Substitutions in a minibinder against Rhabditida hypoxanthine phosphoribosyltransferase

Target sequence: IFYIIPFELDSFQIPNCYYDDLSSVIIPEGFIKDRVKRLSQEIFAETGDQPLVMLCILKGSFRFFTTLVGELTIARASCSESLTVDFIRIRSYVNTEQSAGIEILGLSSLDELKGKNILIVEDIIDSGRTISKLVSTLNDIGVKKIWTAVLLSKRVTRLEKVMEDFVAFDIPNKFVVGYGLDYNQKFRDLNHICLVNQKGIEKYML

Starting binder, 80 residues: MEEVLKIMKKLAKHPKIKVEKSEGKYMTVFFIMYDGNTGAILQVKKDEMYLASENQGRKKVKDEKELVELLREEFKEPLS

Modelled complex:
């Protein structure tokens, strides 16, 4: 279990426009980078030199994804060319003949994934409903193996087991921003995972 | 590769764009980050280039001219 202790903002480089919107830094950028280095070694140990397709789930995952791709490219030195990267978006369908489900956007063809080893990369998992539906959809397509890598796993009660094969940080159920996690397109250039205070929530609420 | 490096150097001159690089034995990866949380990833292999971007997905890139065109479309700001 990782214990996350909030840090005062004063010790960190925070963009001036956000200073009054944040209560604390809970995961500094340096911790994230070091943890991702270790996580990439764990992923390489599990996946080996097999071809691997990394799928970044838009929206907040980009920073985590780029850091992980960079470290995994290094870790797979002798087989780095077998690493494929792509982005996907997920849209829930309702009121269709195919009933409620998901639509995967961003790939030219889902058939490209058939028989492939997949690493799904997600920034934060609360309930895990979206990632579970994605895993089910990919299995129906006939992929070879699915792993999931998550930057932040929230401590919440879950009705079903959620696939979290590689978790960087286990955090309390709090509203966080930074390192690619935005709130209504704000905090994009925040490098640390931070708690947003009530003033910040109300200031940027749409 | 030399032309790709020139393109990345020019791109990094934009104040909101940061370019980072990771080198494996058989592949070099460029991370093109725009405004902190969006961007593109360019994989450069021996004979192939692939650009993965948020709005255009993953594309095999024929040459450096097409790379510049795809980058302009993705980021919508003039490269100058």
């Amino acid at each position: 279990i990782f214990y996350i202790i909030p840090f005062e903002l004063d010790s960190f480089q925070i963009p001036n426009c956000y200073y009054d919107d944040l209560s604390s830094v809970i995961i500094p950028e340096g911790f994230i980078k070091d943890r991702v280095k270790r996580l990439s070694q764990e992923i390489f140990a599990e996946t080996g030199d097999q071809p691997l397709v990394m799928l970044c789930i838009l929206k907040g995952s980009f920073r985590f994804f780029t850091t992980l791709v960079g470290e995994l490219t290094i870790a797979r030195a002798s087989c780095s060319e077998s690493l494929t990267v792509d982005f996907i978006r997920i849209r829930s369908y309702v009121n269709t003949e195919q009933s409620a489900g998901i639509e995967i956007l961003g790939l030219s063809s889902l058939d490209e994934l058939k028989g492939k080893n997949i690493l799904i990369v997600e920034d934060i998992i609360d309930s895990g409903r979206t990632i579970s539906k994605l895993v089910s959809t990919l299995n129906d397509i006939g992929v070879k193996k699915i792993w999931t890598a998550v930057l932040l796993s929230k401590r919440v009660t879950r009705l079903e087991k959620v696939m979290e094969d590689f978790v960087a940080f286990d955090i309390p159920n709090k509203f966080v921003v930074g390192y690619g996690l935005d709130y209504n397109q704000k905090f994009r250039d925040l490098n640390h995972i931070c708690l947003v205070n009530q003033k910040g929530i109300e200031k940027y609420m749409l | 590769m030399e032309e790709v490096l020139k393109i990345m150097k020019k791109l990094a001159k934009h104040p909101k764009i940061k370019v980072e690089k990771s080198e494996g034995k058989y592949m070099t990866v460029f991370f093109i980050m725009y405004d902190g949380n969006t961007g593109a990833i360019l994989q450069v292999k021996k004979d192939e280039m692939y650009l993965a971007s948020e709005n255009q997905g993953r594309k095999k890139v024929k040459d450096e001219k097409e790379l510049v065109e795809l980058l302009r479309e993705e980021f919508k700001e003039p490269l100058s």

All structures and outcomes here are computed, and none has been confirmed by experiment.

Round 1. In simulations of the complex, the F31→M variant binds more favorably than the starting design. On the binder's second strand, F31 rests against target helix residues T66, V69 and G70. Methionine keeps T66 and G70, while binder I41 picks up V69 and binder S22 reaches I74. A flexible, nonpolar chain may settle against this helix more easily than a rigid ring. This variant becomes the current lead.

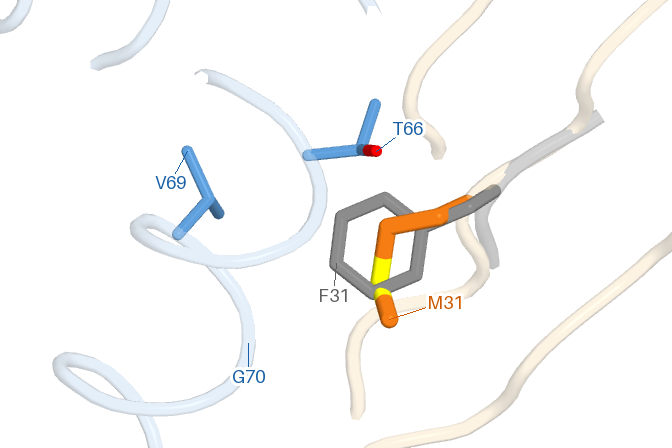
F31→M beside target T66, V69 and G70, with the old side chain gray, the new one orange and target residues blue. Dashes in these pictures mark polar contacts in a single prediction; only those that persist from model to model count as bonds in the text.

Round 2. The loop substitutions G36→F and E54→H together raise predicted affinity. G36 only grazes the target, whereas phenylalanine lies against target R188 and D189. E54 meets target L58, and histidine extends that contact to F62 and F87. Both rings add contact surface, and histidine removes a negative charge from a hydrophobic patch, but their contributions cannot be separated. Both are carried forward.

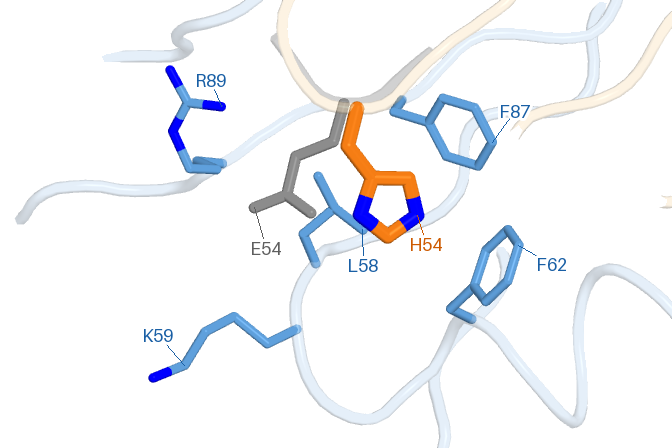
E54→H with target L58, K59, F62, F87 and R89.

Round 3. For K25→E with M33→V, expected affinity is about that of the current lead. Binder loop residue 25 keeps its backbone-to-backbone hydrogen bond with target A77, which needs no particular side-chain charge. On the second strand, valine touches target F62 as methionine does. Binder D35 gains a salt bridge to target R188 without evident net benefit. Neither substitution is kept.

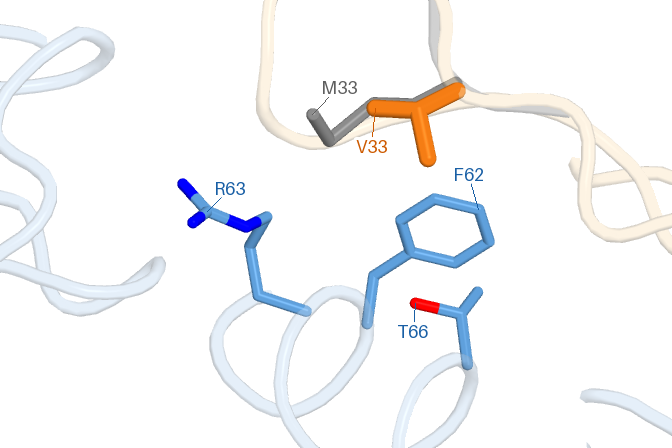
M33→V near target F62, R63 and T66.

Round 4. Modelling places the combination of E23→Y, G24→A and K25→Q far below the current lead. At the end of the binder's first strand, residue 23 remains marginal to the interface. In the following loop, A24 gains packing against target T73 and A77, but residue 25 loses its backbone hydrogen bond to A77. The loop may need glycine's flexibility to form that bond, although no variant tests this alone.

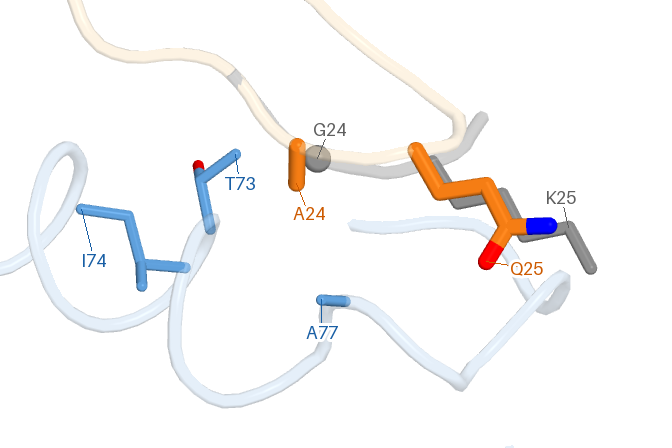
G24→A and K25→Q beside target T73, I74 and A77.

Round 5. With S22→Y and M31→H, predicted binding weakens sharply. On the binder's first strand, S22 hydrogen-bonds to the backbone of target G70 and fits against G70, T73 and I74. Tyrosine reaches E71 but gives up that bond and T73. H31 gains a hydrogen bond to target T66 and contact with F62, but leaves G70. Two rings may be too bulky for this close approach to the helix, and the lead stands.

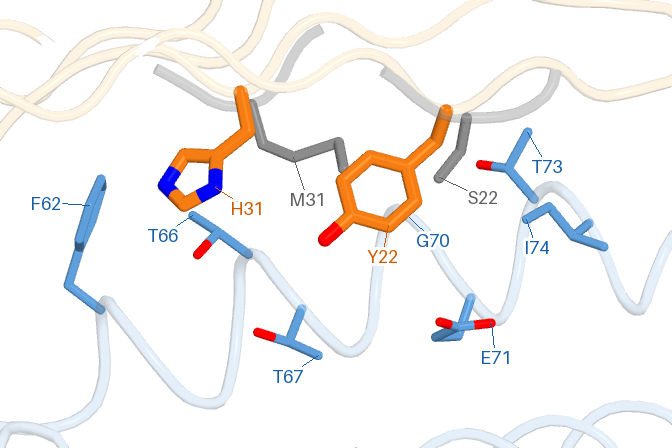
S22→Y and M31→H with target F62, T66, G70, E71, T73 and I74.

Round 6. The variant carrying S22→T, I32→F and G39→A is modelled to bind far less favorably than the current lead. No reliable placement emerges, so its contacts cannot be read. Threonine adds a methyl group where binder S22 fits against target G70, while strand residues I32 and G39 only brush target F62 in the lead. Crowding at the interface or within the binder is possible, but the cause is unresolved.

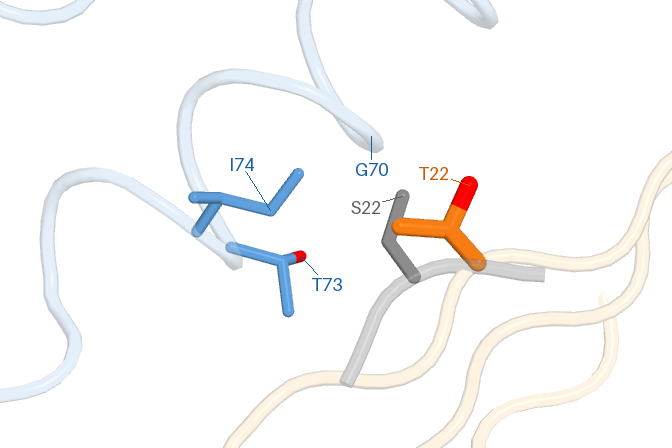
S22→T beside target G70, T73 and I74.

Round 7. Y26→D and M27→Y leave predicted affinity roughly unchanged. In this binder loop, Y26 lies along target S78, C79 and S80, whereas aspartate makes no lasting contact. Residue 27 trades target L83 for T73, and binder K25 moves against C79 and S80. The loop appears able to redistribute its contacts, which may offset the loss of Y26. The lead is retained.

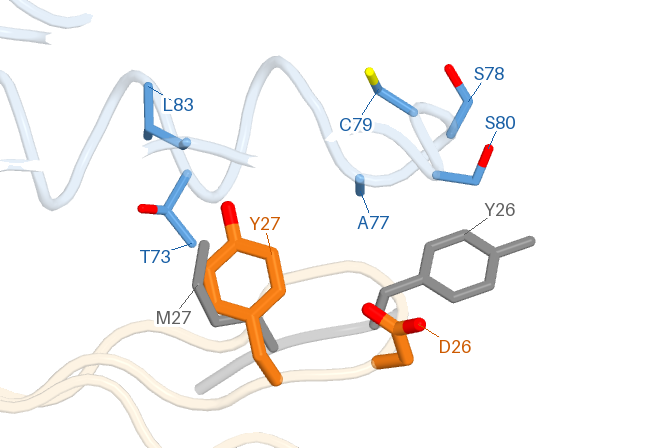
Y26→D and M27→Y with target T73, A77, S78, C79, S80 and L83.

Round 8. The affinity forecast for L5→E with F36→Y matches the current lead. Position 5, in the binder's first helix, has no persistent target contact in either form. Y36 lies against target R188 and D189 just as F36 does, suggesting that the shared ring matters and the hydroxyl adds little. Neither is carried forward.

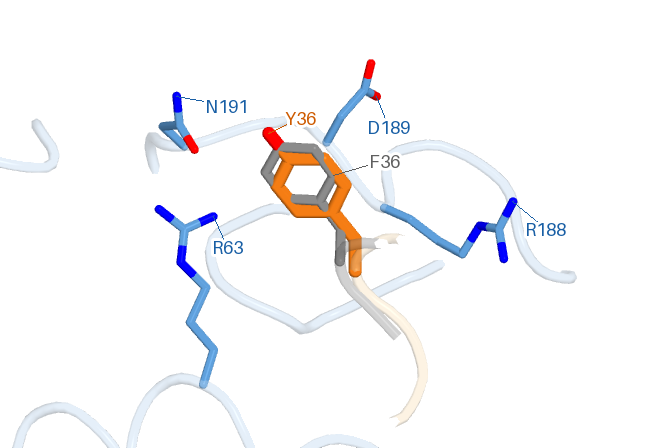
F36→Y near target R63, R188, D189 and N191.

Round 9. I32→K with F36→W ranks far below the current lead in predicted binding. The model cannot place this variant with confidence. Tryptophan may be too large for the site at target R188 and D189 that accepts phenylalanine and tyrosine. Alternatively, a charge at strand position 32, which scarcely meets the target, may disturb the binder's own packing. Both are dropped.

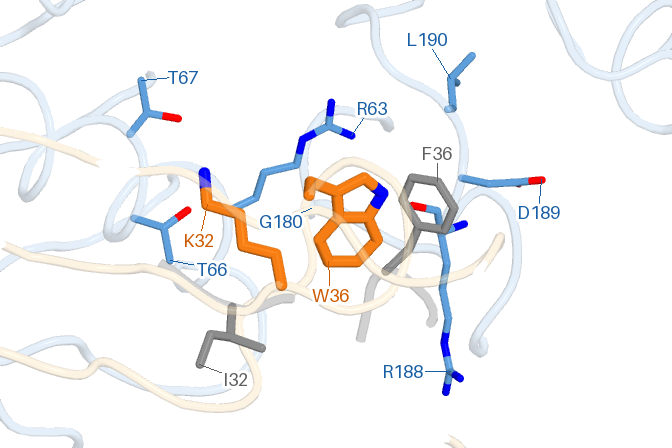
F36→W and I32→K, overlaid on the earlier pose, with target R63, T66, T67, R188 and D189.

Round 10. With V29→Q, F36→M and K45→Q, computed binding falls steeply. On the binder's second strand, Q29 replaces valine's packing on target T73 with a hydrogen bond. M36 leaves target R188 and D189 for R63, and loop residue 45 stays peripheral. Binder S22, M31 and I41 each lose a contact with the target helix. The new hydrogen bond apparently cannot make up for this looser fit, and the lead stays.

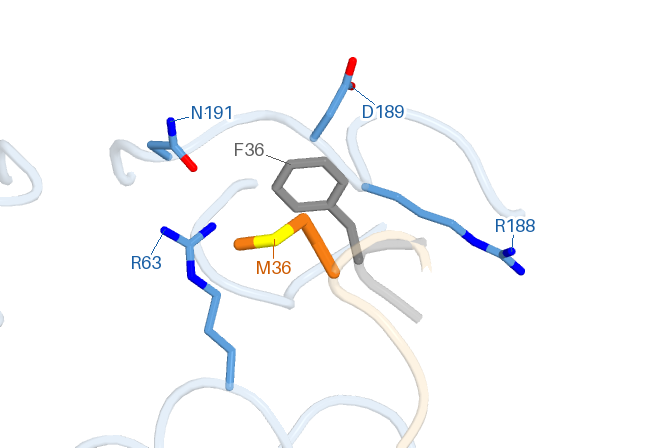
F36→M with target R63, R188, D189 and N191.

Round 11. Simulated binding of the variant with M31→F and F36→G is far less favorable than that of the current lead. It has no dependable pose. These reversions remove the methionine at target T66 and G70 and the ring at R188 and D189, leaving H54 as the only change from the start. Histidine alone therefore seems insufficient to sustain the earlier gains, and the reversions are discarded.

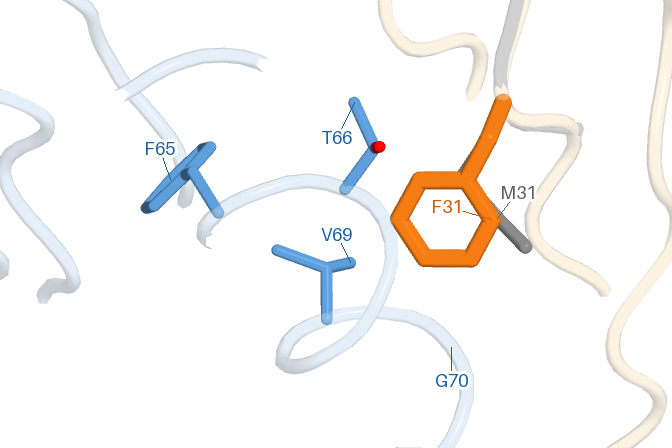
M31→F, overlaid on the earlier pose, beside target F65, T66, V69 and G70.

Round 12. Y26→N with G39→V greatly reduces predicted affinity. The binder's position on the target becomes uncertain. Asparagine removes the ring lying along target S78 to S80, but round 7 shows that this ring can be lost in another context. Suspicion thus falls on the third strand, where G39 sits close to target F62 and may have no room for valine. This remains an inference, and the lead is unchanged.

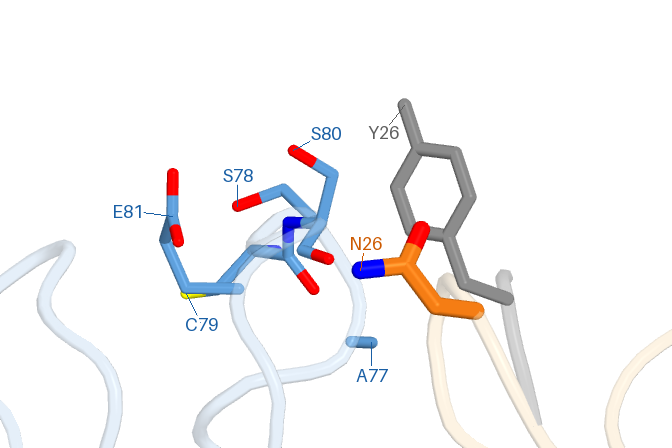
Y26→N, overlaid on the earlier pose, with target A77, S78, C79, S80 and E81.

Round 13. For M27→I, Q43→V and A52→S, expected affinity improves on the current lead. I27 keeps target L83 and adds T73. On the third strand, V43 gives up glutamine's hydrogen bond to the backbone of target L83 and makes only light contact. On the fourth, S52 keeps alanine's packing on target V85 and F87 and hydrogen-bonds to the V85 backbone. Binder R58 also gains salt bridges to target D86 and E112. The set may seat the binder better along the target strand, and all three substitutions enter the lead.

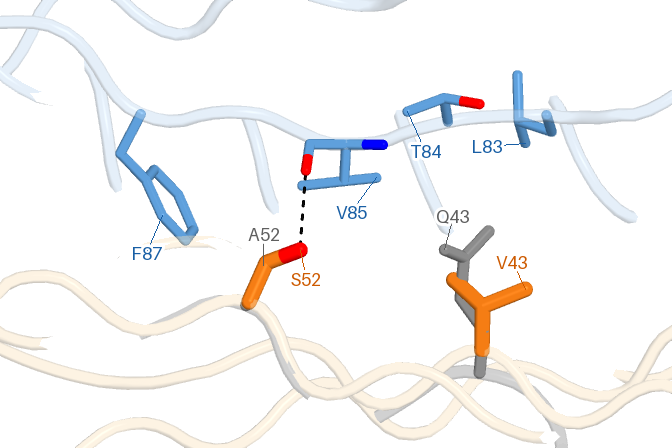
A52→S and Q43→V beside target L83, T84, V85 and F87.

Round 14. The prediction puts E23→T with R58→G well behind the current lead, a large loss. On the binder's fifth strand, R58 rests on target T84 and pairs with D86 and E112, none of which a glycine can reproduce. The binder adopts a different pose, with T23 grazing target Q198 and G58 near N184 and L206. Since E23 has little contact to lose, the missing arginine is the likelier cause. Neither change is kept.

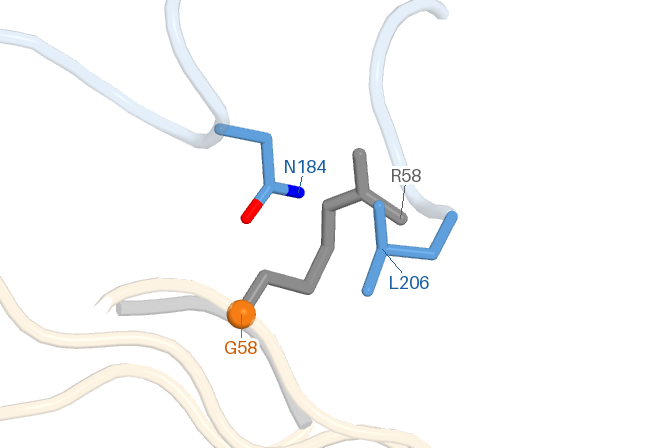
R58→G, with the old binder overlaid on the new pose, near target N184 and L206.

Round 15. With V43→Y alone, modelled binding weakens greatly. Binder V43 lightly touches target L83 and V85, whereas tyrosine packs against T84 and V85 and hydrogen-bonds to the V85 backbone. These added contacts do not explain the decline. The ring may be too bulky beside the backbone that binder S52 already engages, and valine stays.

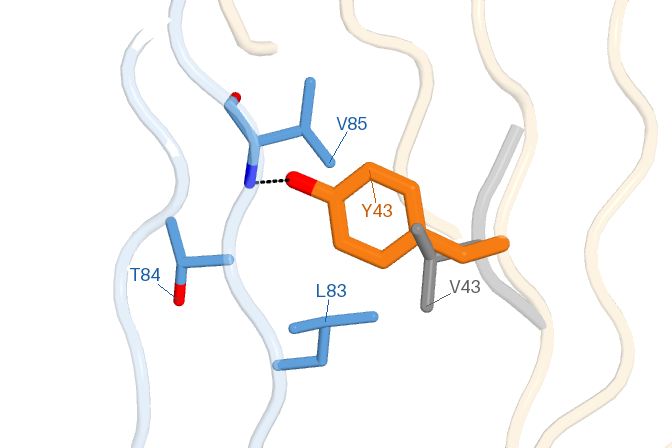
V43→Y with target L83, T84 and V85.

Round 16. In the model, the variant with S22→D, I27→V and R58→K binds far less favorably than the current lead. No trustworthy arrangement is found. Aspartate brings a charge to the close fit at target G70, valine shortens the side chain between target T73 and L83, and lysine keeps the positive charge but lacks arginine's broad hydrogen-bonding group for D86 and E112. Any of these could contribute, and all are dropped.

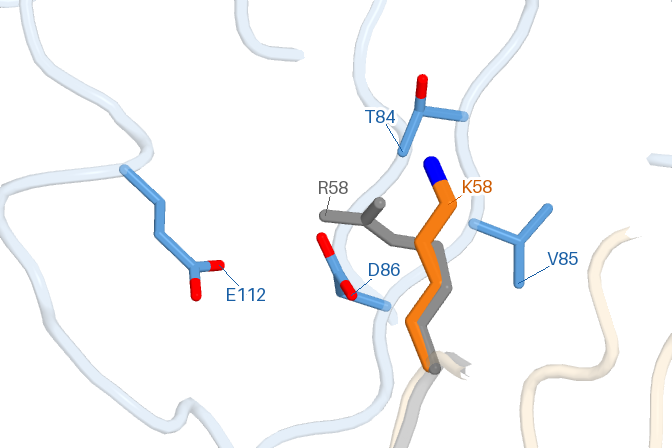
R58→K, overlaid on the earlier pose, with target T84, V85, D86 and E112.

Round 17. E23→S, I27→V and V43→Q together lower predicted affinity. S23 remains peripheral, while V27 loses target L83 and only skims T73. Q43 recovers its hydrogen bond to the L83 backbone, but binder R58 loses both salt bridges and binder S22 loses target T73. This partly undoes round 13, suggesting that I27, V43 or both help position the binder, and that S52 is not enough. The lead is retained.

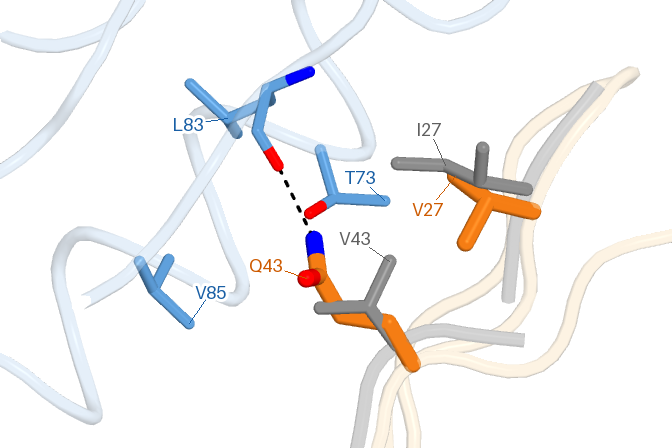
V43→Q and I27→V beside target T73, L83 and V85.

Round 18. For R58→Q alone, computed affinity falls far short of the current lead. The variant yields no confident binding position. Glutamine is polar but shorter and neutral, so it cannot form the salt bridges to target D86 and E112. This single substitution gives the clearest evidence that the predicted interface depends on arginine here, and R58 stays.

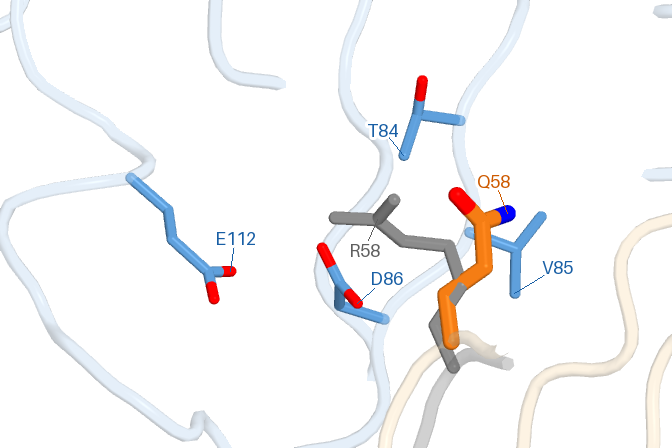
R58→Q, overlaid on the earlier pose, with target T84, V85, D86 and E112.

The best design overall is the lead from round 13, carrying M27→I, F31→M, G36→F, Q43→V, A52→S and E54→H. It is predicted to bind far better than the start, with a confidently modelled interface.

Final binder: MEEVLKIMKKLAKHPKIKVEKSEGKYITVFMIMYDFNTGAILVVKKDEMYLSSHNQGRKKVKDEKELVELLREEFKEPLS

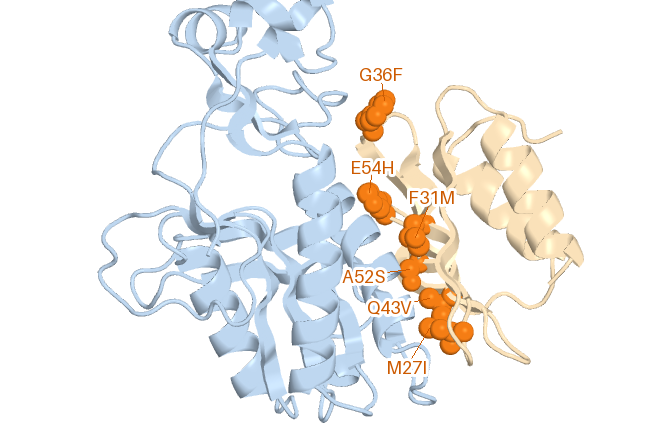
The final complex, with the target pale blue, the binder pale orange and side chains that differ from the start as orange spheres.

The predictions favor a close, mostly nonpolar fit along the target helix from F62 to I74. This uses a small serine at binder position 22, flexible methionine at 31, and hydrophobic side chains at 27, 29, 33 and 41. Along the target strand from L83 to F87, they favor compact residues, with valine at binder position 43 and a backbone-bonding serine at 52. Arginine at 58 meets the acidic target pair D86 and E112. Histidine at 54 covers target L58, F62 and F87, and phenylalanine or tyrosine at 36 covers R188 and D189.

The clearest changes to avoid are tyrosine at binder position 43 and loss of arginine at 58. Combined substitutions also argue, less directly, against replacing S22, I32, G24 or G39, shortening I27, or losing the backbone bond from residue 25 to target A77. Extra hydrogen bonds do not by themselves improve predicted binding, and are best sought where they preserve the surrounding fit.